# Minibinder replacements against a PBP domain-containing protein from Bacteriovoracales

Target sequence: MAIRYIITLFILLSLGAQAQTSYLVMSSTESSIDESIDLSDLRDIYLGNRIFWRNGDRIFPAHTTAKSNNITLFLKKVLYMSPRKYNKYWRRRLFSGKGHPPKELENDKNIIDYVKKTEGAIGLISQVPSTMDAGLFYFAPDNDGYGLKQIK

Starting binder: QLRLAALGRRDERIERRFRRAREAFQRASNSGNVTAAEREYNQAYRPYRPYRRRRRELEREAQQ

Predicted starting complex, target first:
């Protein structure tokens, strides 16, 4: 009884920490294969400061709703913003004519489908799917938190 | 490499228009008025994309 409760609590804590992590998905186009993206690049992309890949193609960033746990952690750790500050930042940019916010989609599947059909798209997802599409690259944060590690 | 140079000279106008449009769009994303710059980028991108694809194909052939 007591051992089962201890193991169950440990598993729940581990799952909670893992569920807060964002993963990156992008198309495996010839241009994107040669791109090396660190967290500083990812910040510039999601704040609209970097809008082109090196080959000149448009970047089309996407994520699920900004209230999702994985997105809230991404905003805090990579953009240094609360969800409220992030929404205010993009409202200001939109009204100033400086661009549109990243595309919001309902779930990870919609993000993956969007990246598959949209050249230059990059997406944030909460879980790496069990079956990974051959035409997509998936990245996780490094253990030190300064970079991205390709997991496929 | 001579084929890459010849291609570049033939389509230099397409490449220049695209480069200028991309730079203008980046400036607009910093200062405002992105809608017009985005339209010009899309117009310049349309002829640029097949040119770039052909250039990459020639580059790959030259590396073999």

All structures and binding effects described here are predicted by computation, and none is measured at the bench.

## The acidic patch and the Phe52 surface

R22K+Y45D+Y48R+R49K underperforms the starting design, the initial reference, in silico. Binder Tyr45 rests against target Asp57 and hydrogen-bonds to it, whereas Asp45 sets one negative charge beside another, a plausible cost. Lys22 still lies against target Phe52, but Lys49 loses the salt bridge to target Glu119. Arg48 gains a hydrogen bond to the backbone of target Asn55 as binder Arg52 loses its own.

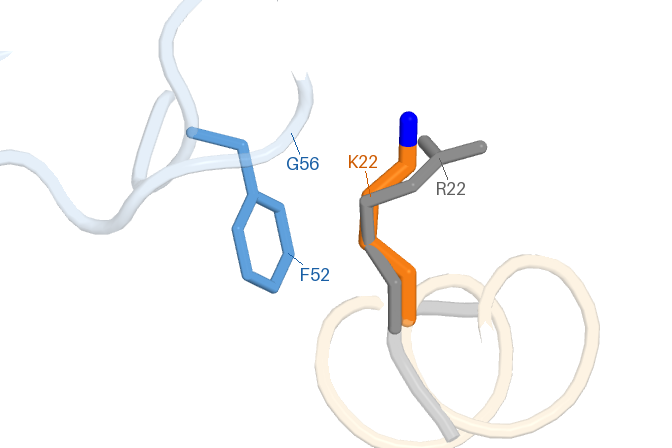
R22K near target Phe52 and Gly56, with the old side chain gray, the new one orange and target residues blue. Here and below, any dashes link polar atoms that lie close in one sampled model; only those that persist from model to model count as bonds in the text.

R49K alone outperforms the reference in silico and takes its place. This time Lys49, on helix 3, keeps the salt bridge to target Glu119, and binder Arg56 settles against target Glu30. These small differences do not clearly explain the gain, but lysine by itself seems not to be the previous mutant's problem.

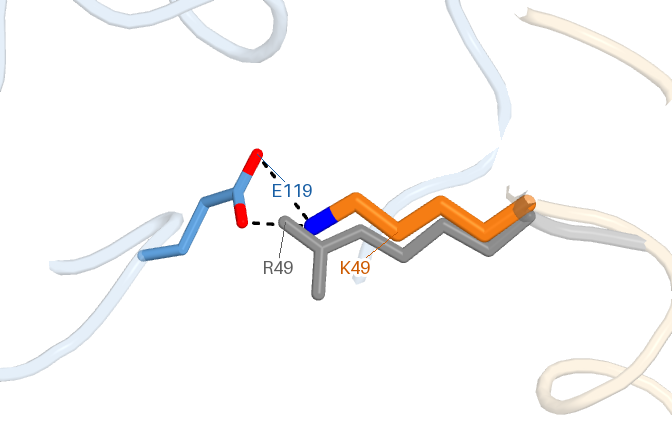
R49K with target Glu119.

## The Gly97 loop and the neighboring nonpolar surface

R22Y+G32T+V34L+K49E underperforms by a wide margin in silico. The complex is too uncertain to read contacts from. Glu49 would turn the attraction to target Glu119 into repulsion. Thr32 and Leu34 add bulk by the target's Gly97 loop, where binder Val34 fits closely and forms a backbone hydrogen bond. Tyr22 changes the side chain facing target Phe52, and any of these could contribute.

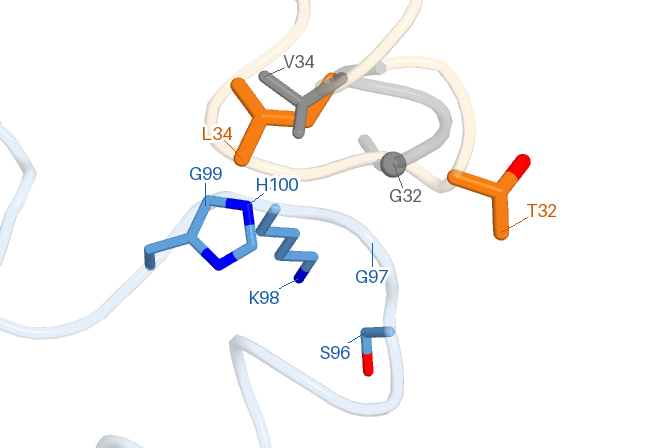
V34L and G32T laid onto the earlier design's pose, with target Ser96, Gly97, Lys98, Gly99 and His100.

S31Y performs on a par with the reference in silico and is not kept. Serine and tyrosine at this helix 2 position both only graze target Lys98. Binder Asn33 now leans on target Gly97 but loses its backbone hydrogen bond there, as does binder Asn30 with target Lys98.

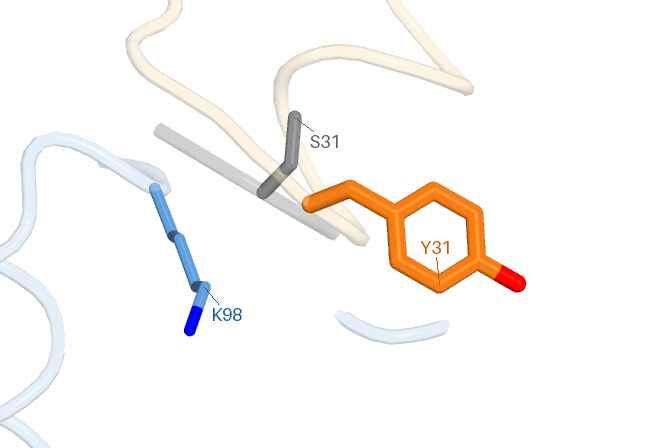
S31Y beside target Lys98.

With R22M, the computed result is essentially unchanged, so the reference stays. Met22 keeps the contact that arginine makes with target Phe52 and also reaches target Gly56. The position appears to use the nonpolar length of its side chain, with no need for a charged tip.

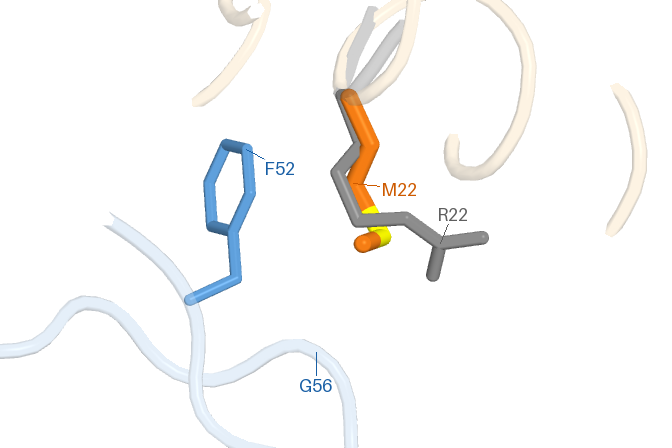
R22M with target Phe52 and Gly56.

N30Y also draws level in silico and is set aside. Binder residue 30 hydrogen-bonds to target Lys98 through its backbone, which probably explains why the side chain can change. Elsewhere, binder Arg22 gains contact with target Gly56, while binder Arg52 eases away from target Asn55.

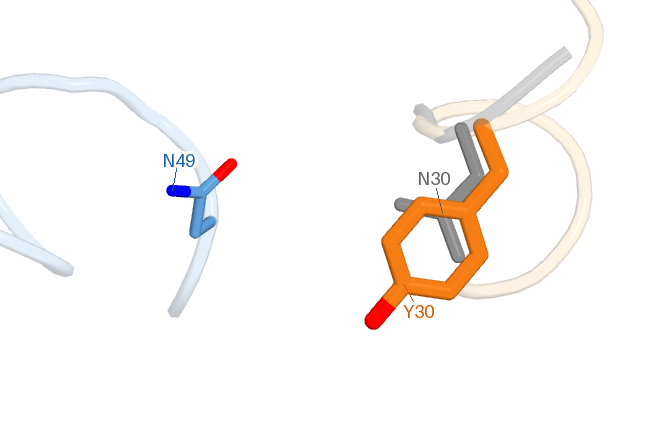
N30Y with target Asn49.

## Contacts along helices 2 and 3

R22D+F25D+A28L+V34Q falls far below the reference in silico. No reliable binding arrangement emerges. In the reference, binder Phe25 covers target Ile51, Phe52 and Arg58, with binder Arg22 alongside. Aspartates here would remove nonpolar surface and be costly to strip of water. Leu28 and Gln34 also enlarge side chains beside the target's Gly97 loop, so the cause is not isolated.

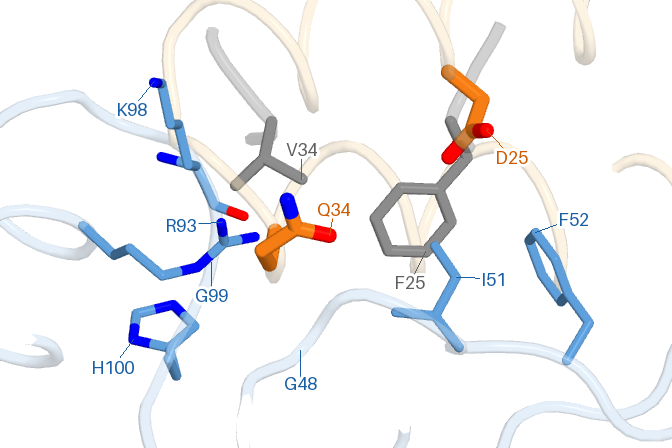
F25D and V34Q laid onto the earlier design's pose, with target Gly48, Ile51, Phe52, Arg93, Lys98, Gly99 and His100.

For R22I+E38M+N42T+R52A, the prediction is again a large underperformance. The binder cannot be placed with confidence. Met38 cannot replace the salt bridge from Glu38 to target Arg58. Ala52 gives up an arginine that pairs with target Glu30 and Asp57 and hydrogen-bonds to the Asn55 backbone. These losses are likely contributors, though Ile22 and Thr42, both β-branched, may also suit their helices less well.

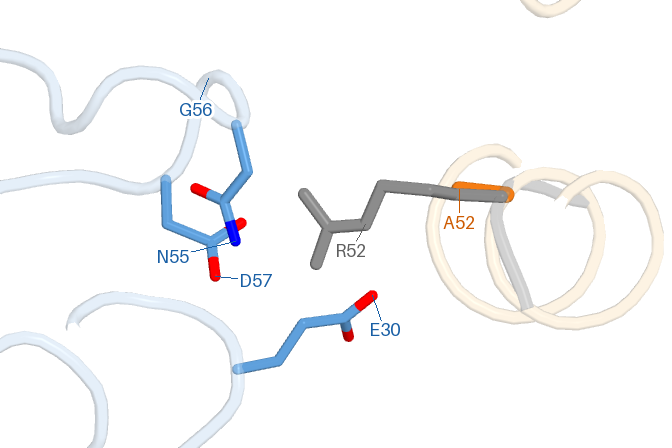
R52A laid onto the earlier design's pose, with target Glu30, Asn55, Gly56 and Asp57.

F25Y+Q26N+N33F+R52L underperforms heavily in silico. Its placement is doubtful, leaving only the old contacts to reason from. Leu52 again removes the charge facing target Glu30 and Asp57. Tyr25 brings a hydroxyl to a largely nonpolar surface, Phe33 adds a ring to the loop that meets target Gly97, and Asn26 shortens a marginal contact. Their effects cannot be separated.

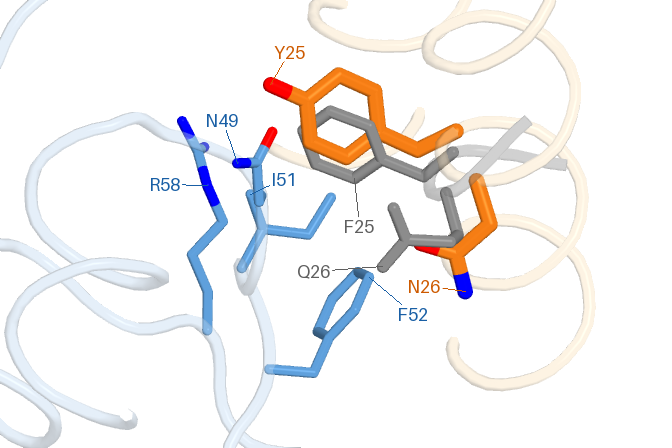
F25Y and Q26N with target Asn49, Ile51, Phe52 and Arg58.

R56L makes no appreciable difference in silico and is not adopted. Binder Arg56 forms a salt bridge with target Glu30, whereas leucine has no lasting partner. Binder Arg53 picks up that pairing, which suggests that this arginine-rich end of helix 3 has charge to spare.

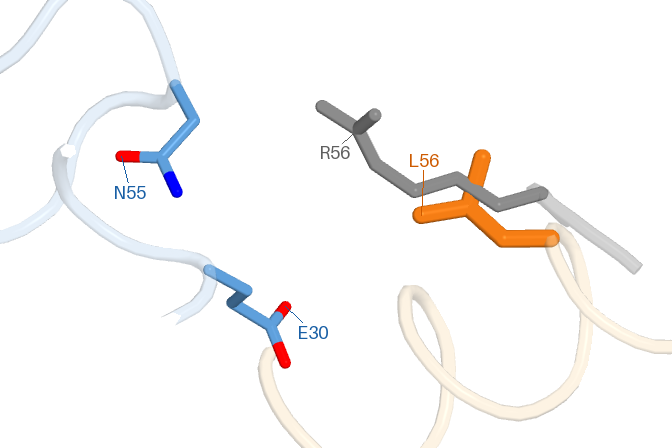
R56L with target Glu30 and Asn55.

F18L+G32E+E38D+Y41W trails the reference by a long way in silico. Its interface cannot be modelled reliably. Binder Tyr41 lies against target Phe52 and Arg58 and hydrogen-bonds to the backbone of target Gly56 and Arg58, an arrangement tryptophan is unlikely to reproduce. Asp38 has less reach toward target Arg58, Leu18 offers less surface to target Gly56, and Glu32 may restrict the binder's loop. None is tested alone.

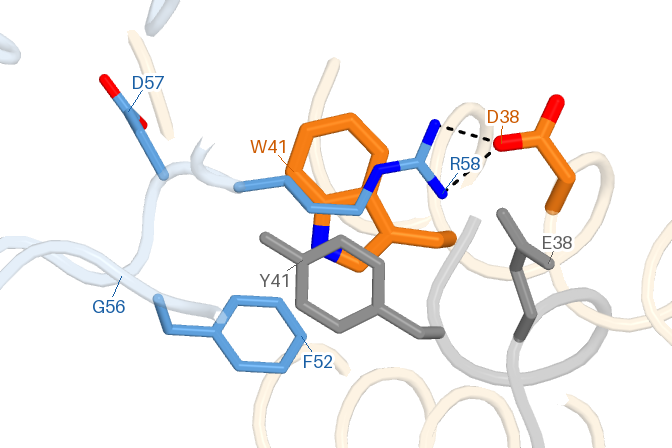
Y41W and E38D with target Phe52, Gly56, Asp57 and Arg58.

## The Ile51 surface

R22M+S29I+N30Y outperforms in silico and becomes the reference. Ser29 contributes a backbone hydrogen bond to target Arg93, while Ile29 lays a nonpolar side chain against target Asn49 and Ile51. Met22 spans target Phe52 and Gly56, Tyr30 keeps the backbone bond to target Lys98, and binder Val34 now reaches target Gly99. Because R22M and N30Y are each neutral alone, Ile29 may supply the gain, but a joint effect is equally possible.

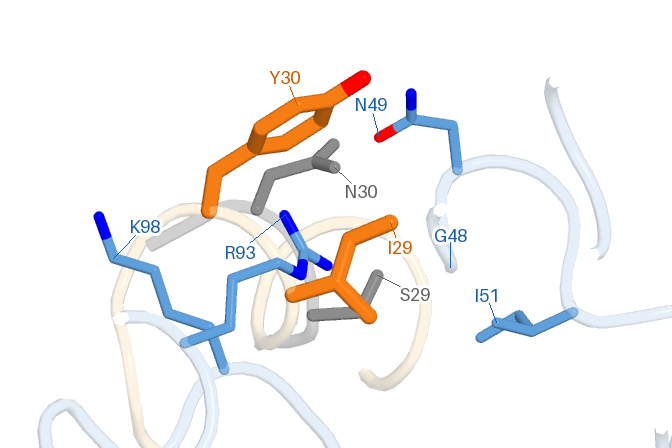
S29I and N30Y with target Gly48, Asn49, Ile51, Arg93 and Lys98.

E12R+F25L+N33G+E57A outperforms this new reference in silico, and all four replacements carry forward. Leu25 meets target Ile51, Phe52 and Arg58 just as phenylalanine does, so an aromatic ring appears unnecessary. Gly33 keeps the backbone hydrogen bond to target Gly97 and may let the loop turn more easily. Binder Glu38 gains a hydrogen bond to target His100. Binder positions 12 and 57 have no persistent target contact before or after, and no single replacement can take the credit.

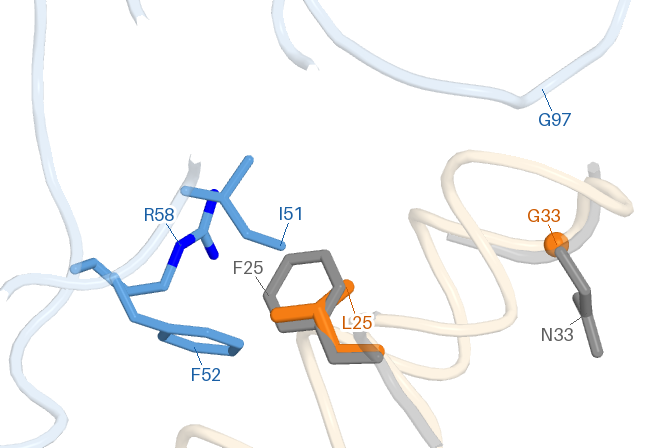
F25L and N33G with target Ile51, Phe52, Arg58 and Gly97.

## The charged residues around Glu30, Asp57 and Arg58

Repeated in this background, R56L matches the reference in silico and is left out. The salt bridge from binder residue 56 to target Glu30 disappears, this time with no new contact in exchange. That pairing looks dispensable, perhaps because binder Arg52 also serves the same glutamate.

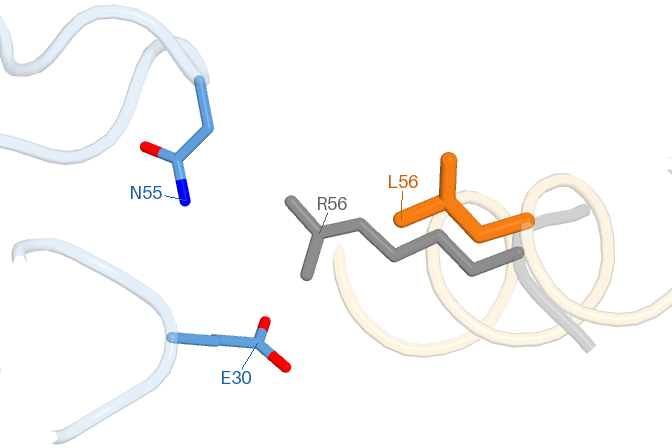
R56L near target Glu30 and Asn55.

R16D+T35D+Y45R neither outperforms nor underperforms in silico, and the reference holds. Arg45 trades tyrosine's contact with target Asp57 for salt bridges to target Asp57 and Glu119. Asp35 hydrogen-bonds to target His100, and binder position 16 stays clear of the target. However, binder Glu38 loses its bond to His100 and binder Leu25 loses touch with target Arg58, so gains and losses may cancel.

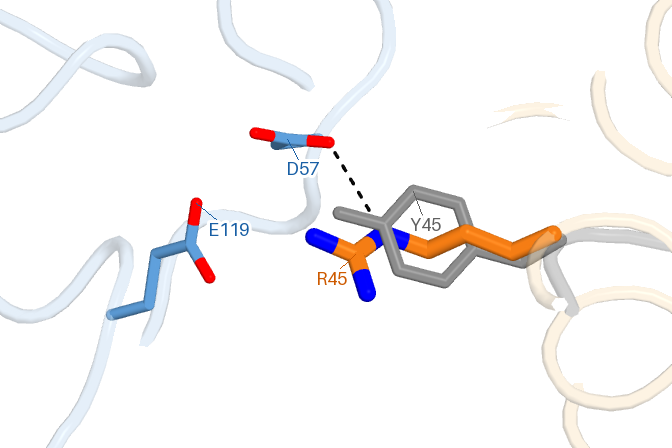
Y45R with target Asp57 and Glu119.

L25I underperforms in silico and is dropped. Ile25 still meets target Ile51 and Phe52 but no longer reaches target Arg58, although binder Glu38 now lies against that arginine. Isoleucine is the same size as leucine but branches nearer the backbone, so shape is the likely issue.

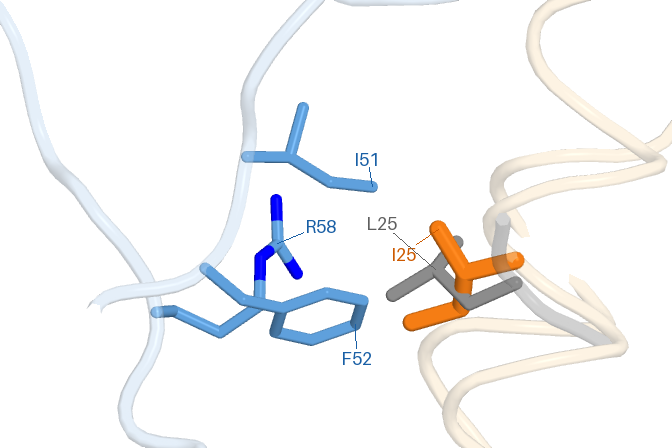
L25I with target Ile51, Phe52 and Arg58.

## What the target wants from a binder

The best design carries E12R+R22M+F25L+S29I+N30Y+N33G+R49K+E57A. It far outperforms the starting binder in silico, and its interface is predicted with confidence.

Final binder: QLRLAALGRRDRRIERRFRRAMEALQRAIYSGGVTAAEREYNQAYRPYKPYRRRRRALEREAQQ

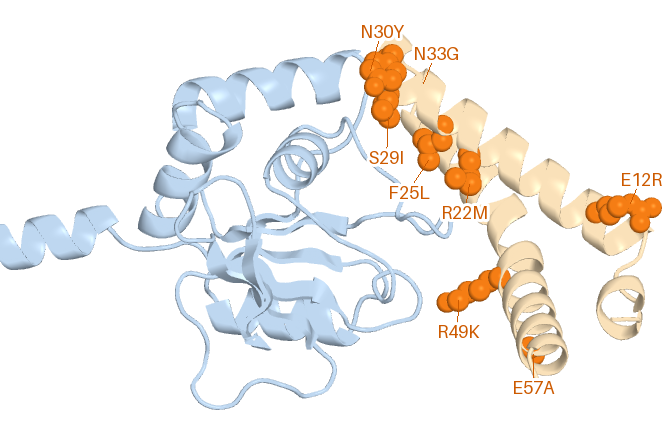
The whole final complex, with the target pale blue, the binder pale orange and side chains that differ from the start as orange spheres.

The predictions favor a nonpolar face on helix 2, with binder Phe18, Met22, Leu25 and Ile29 covering target Gly56, Phe52, Ile51 and Asn49. At position 25, leucine or phenylalanine can also reach target Arg58, and isoleucine fares worse than leucine. Binder residues 29, 30, 33 and 34 hold target Arg93, Lys98 and Gly97 through backbone hydrogen bonds. The favored loop is compact, with Gly32 and Gly33 leading into Val34.

On helix 3, the models favor keeping Tyr41 against target Phe52 and Arg58, and Glu38 toward target Arg58 and His100. The acidic patch suits positive partners: binder Lys49 for target Glu119, and binder Arg52 for target Glu30 and Asp57. Binder position 45 accommodates tyrosine or arginine, and positions 31 and 56 tolerate the replacements tried.

The predictions argue against acidic side chains at binder positions 22, 25, 45 and 49, extra bulk at 32 to 34, and replacing Glu38, Tyr41 or Arg52. These cautions come from combined replacements, so each is an inference.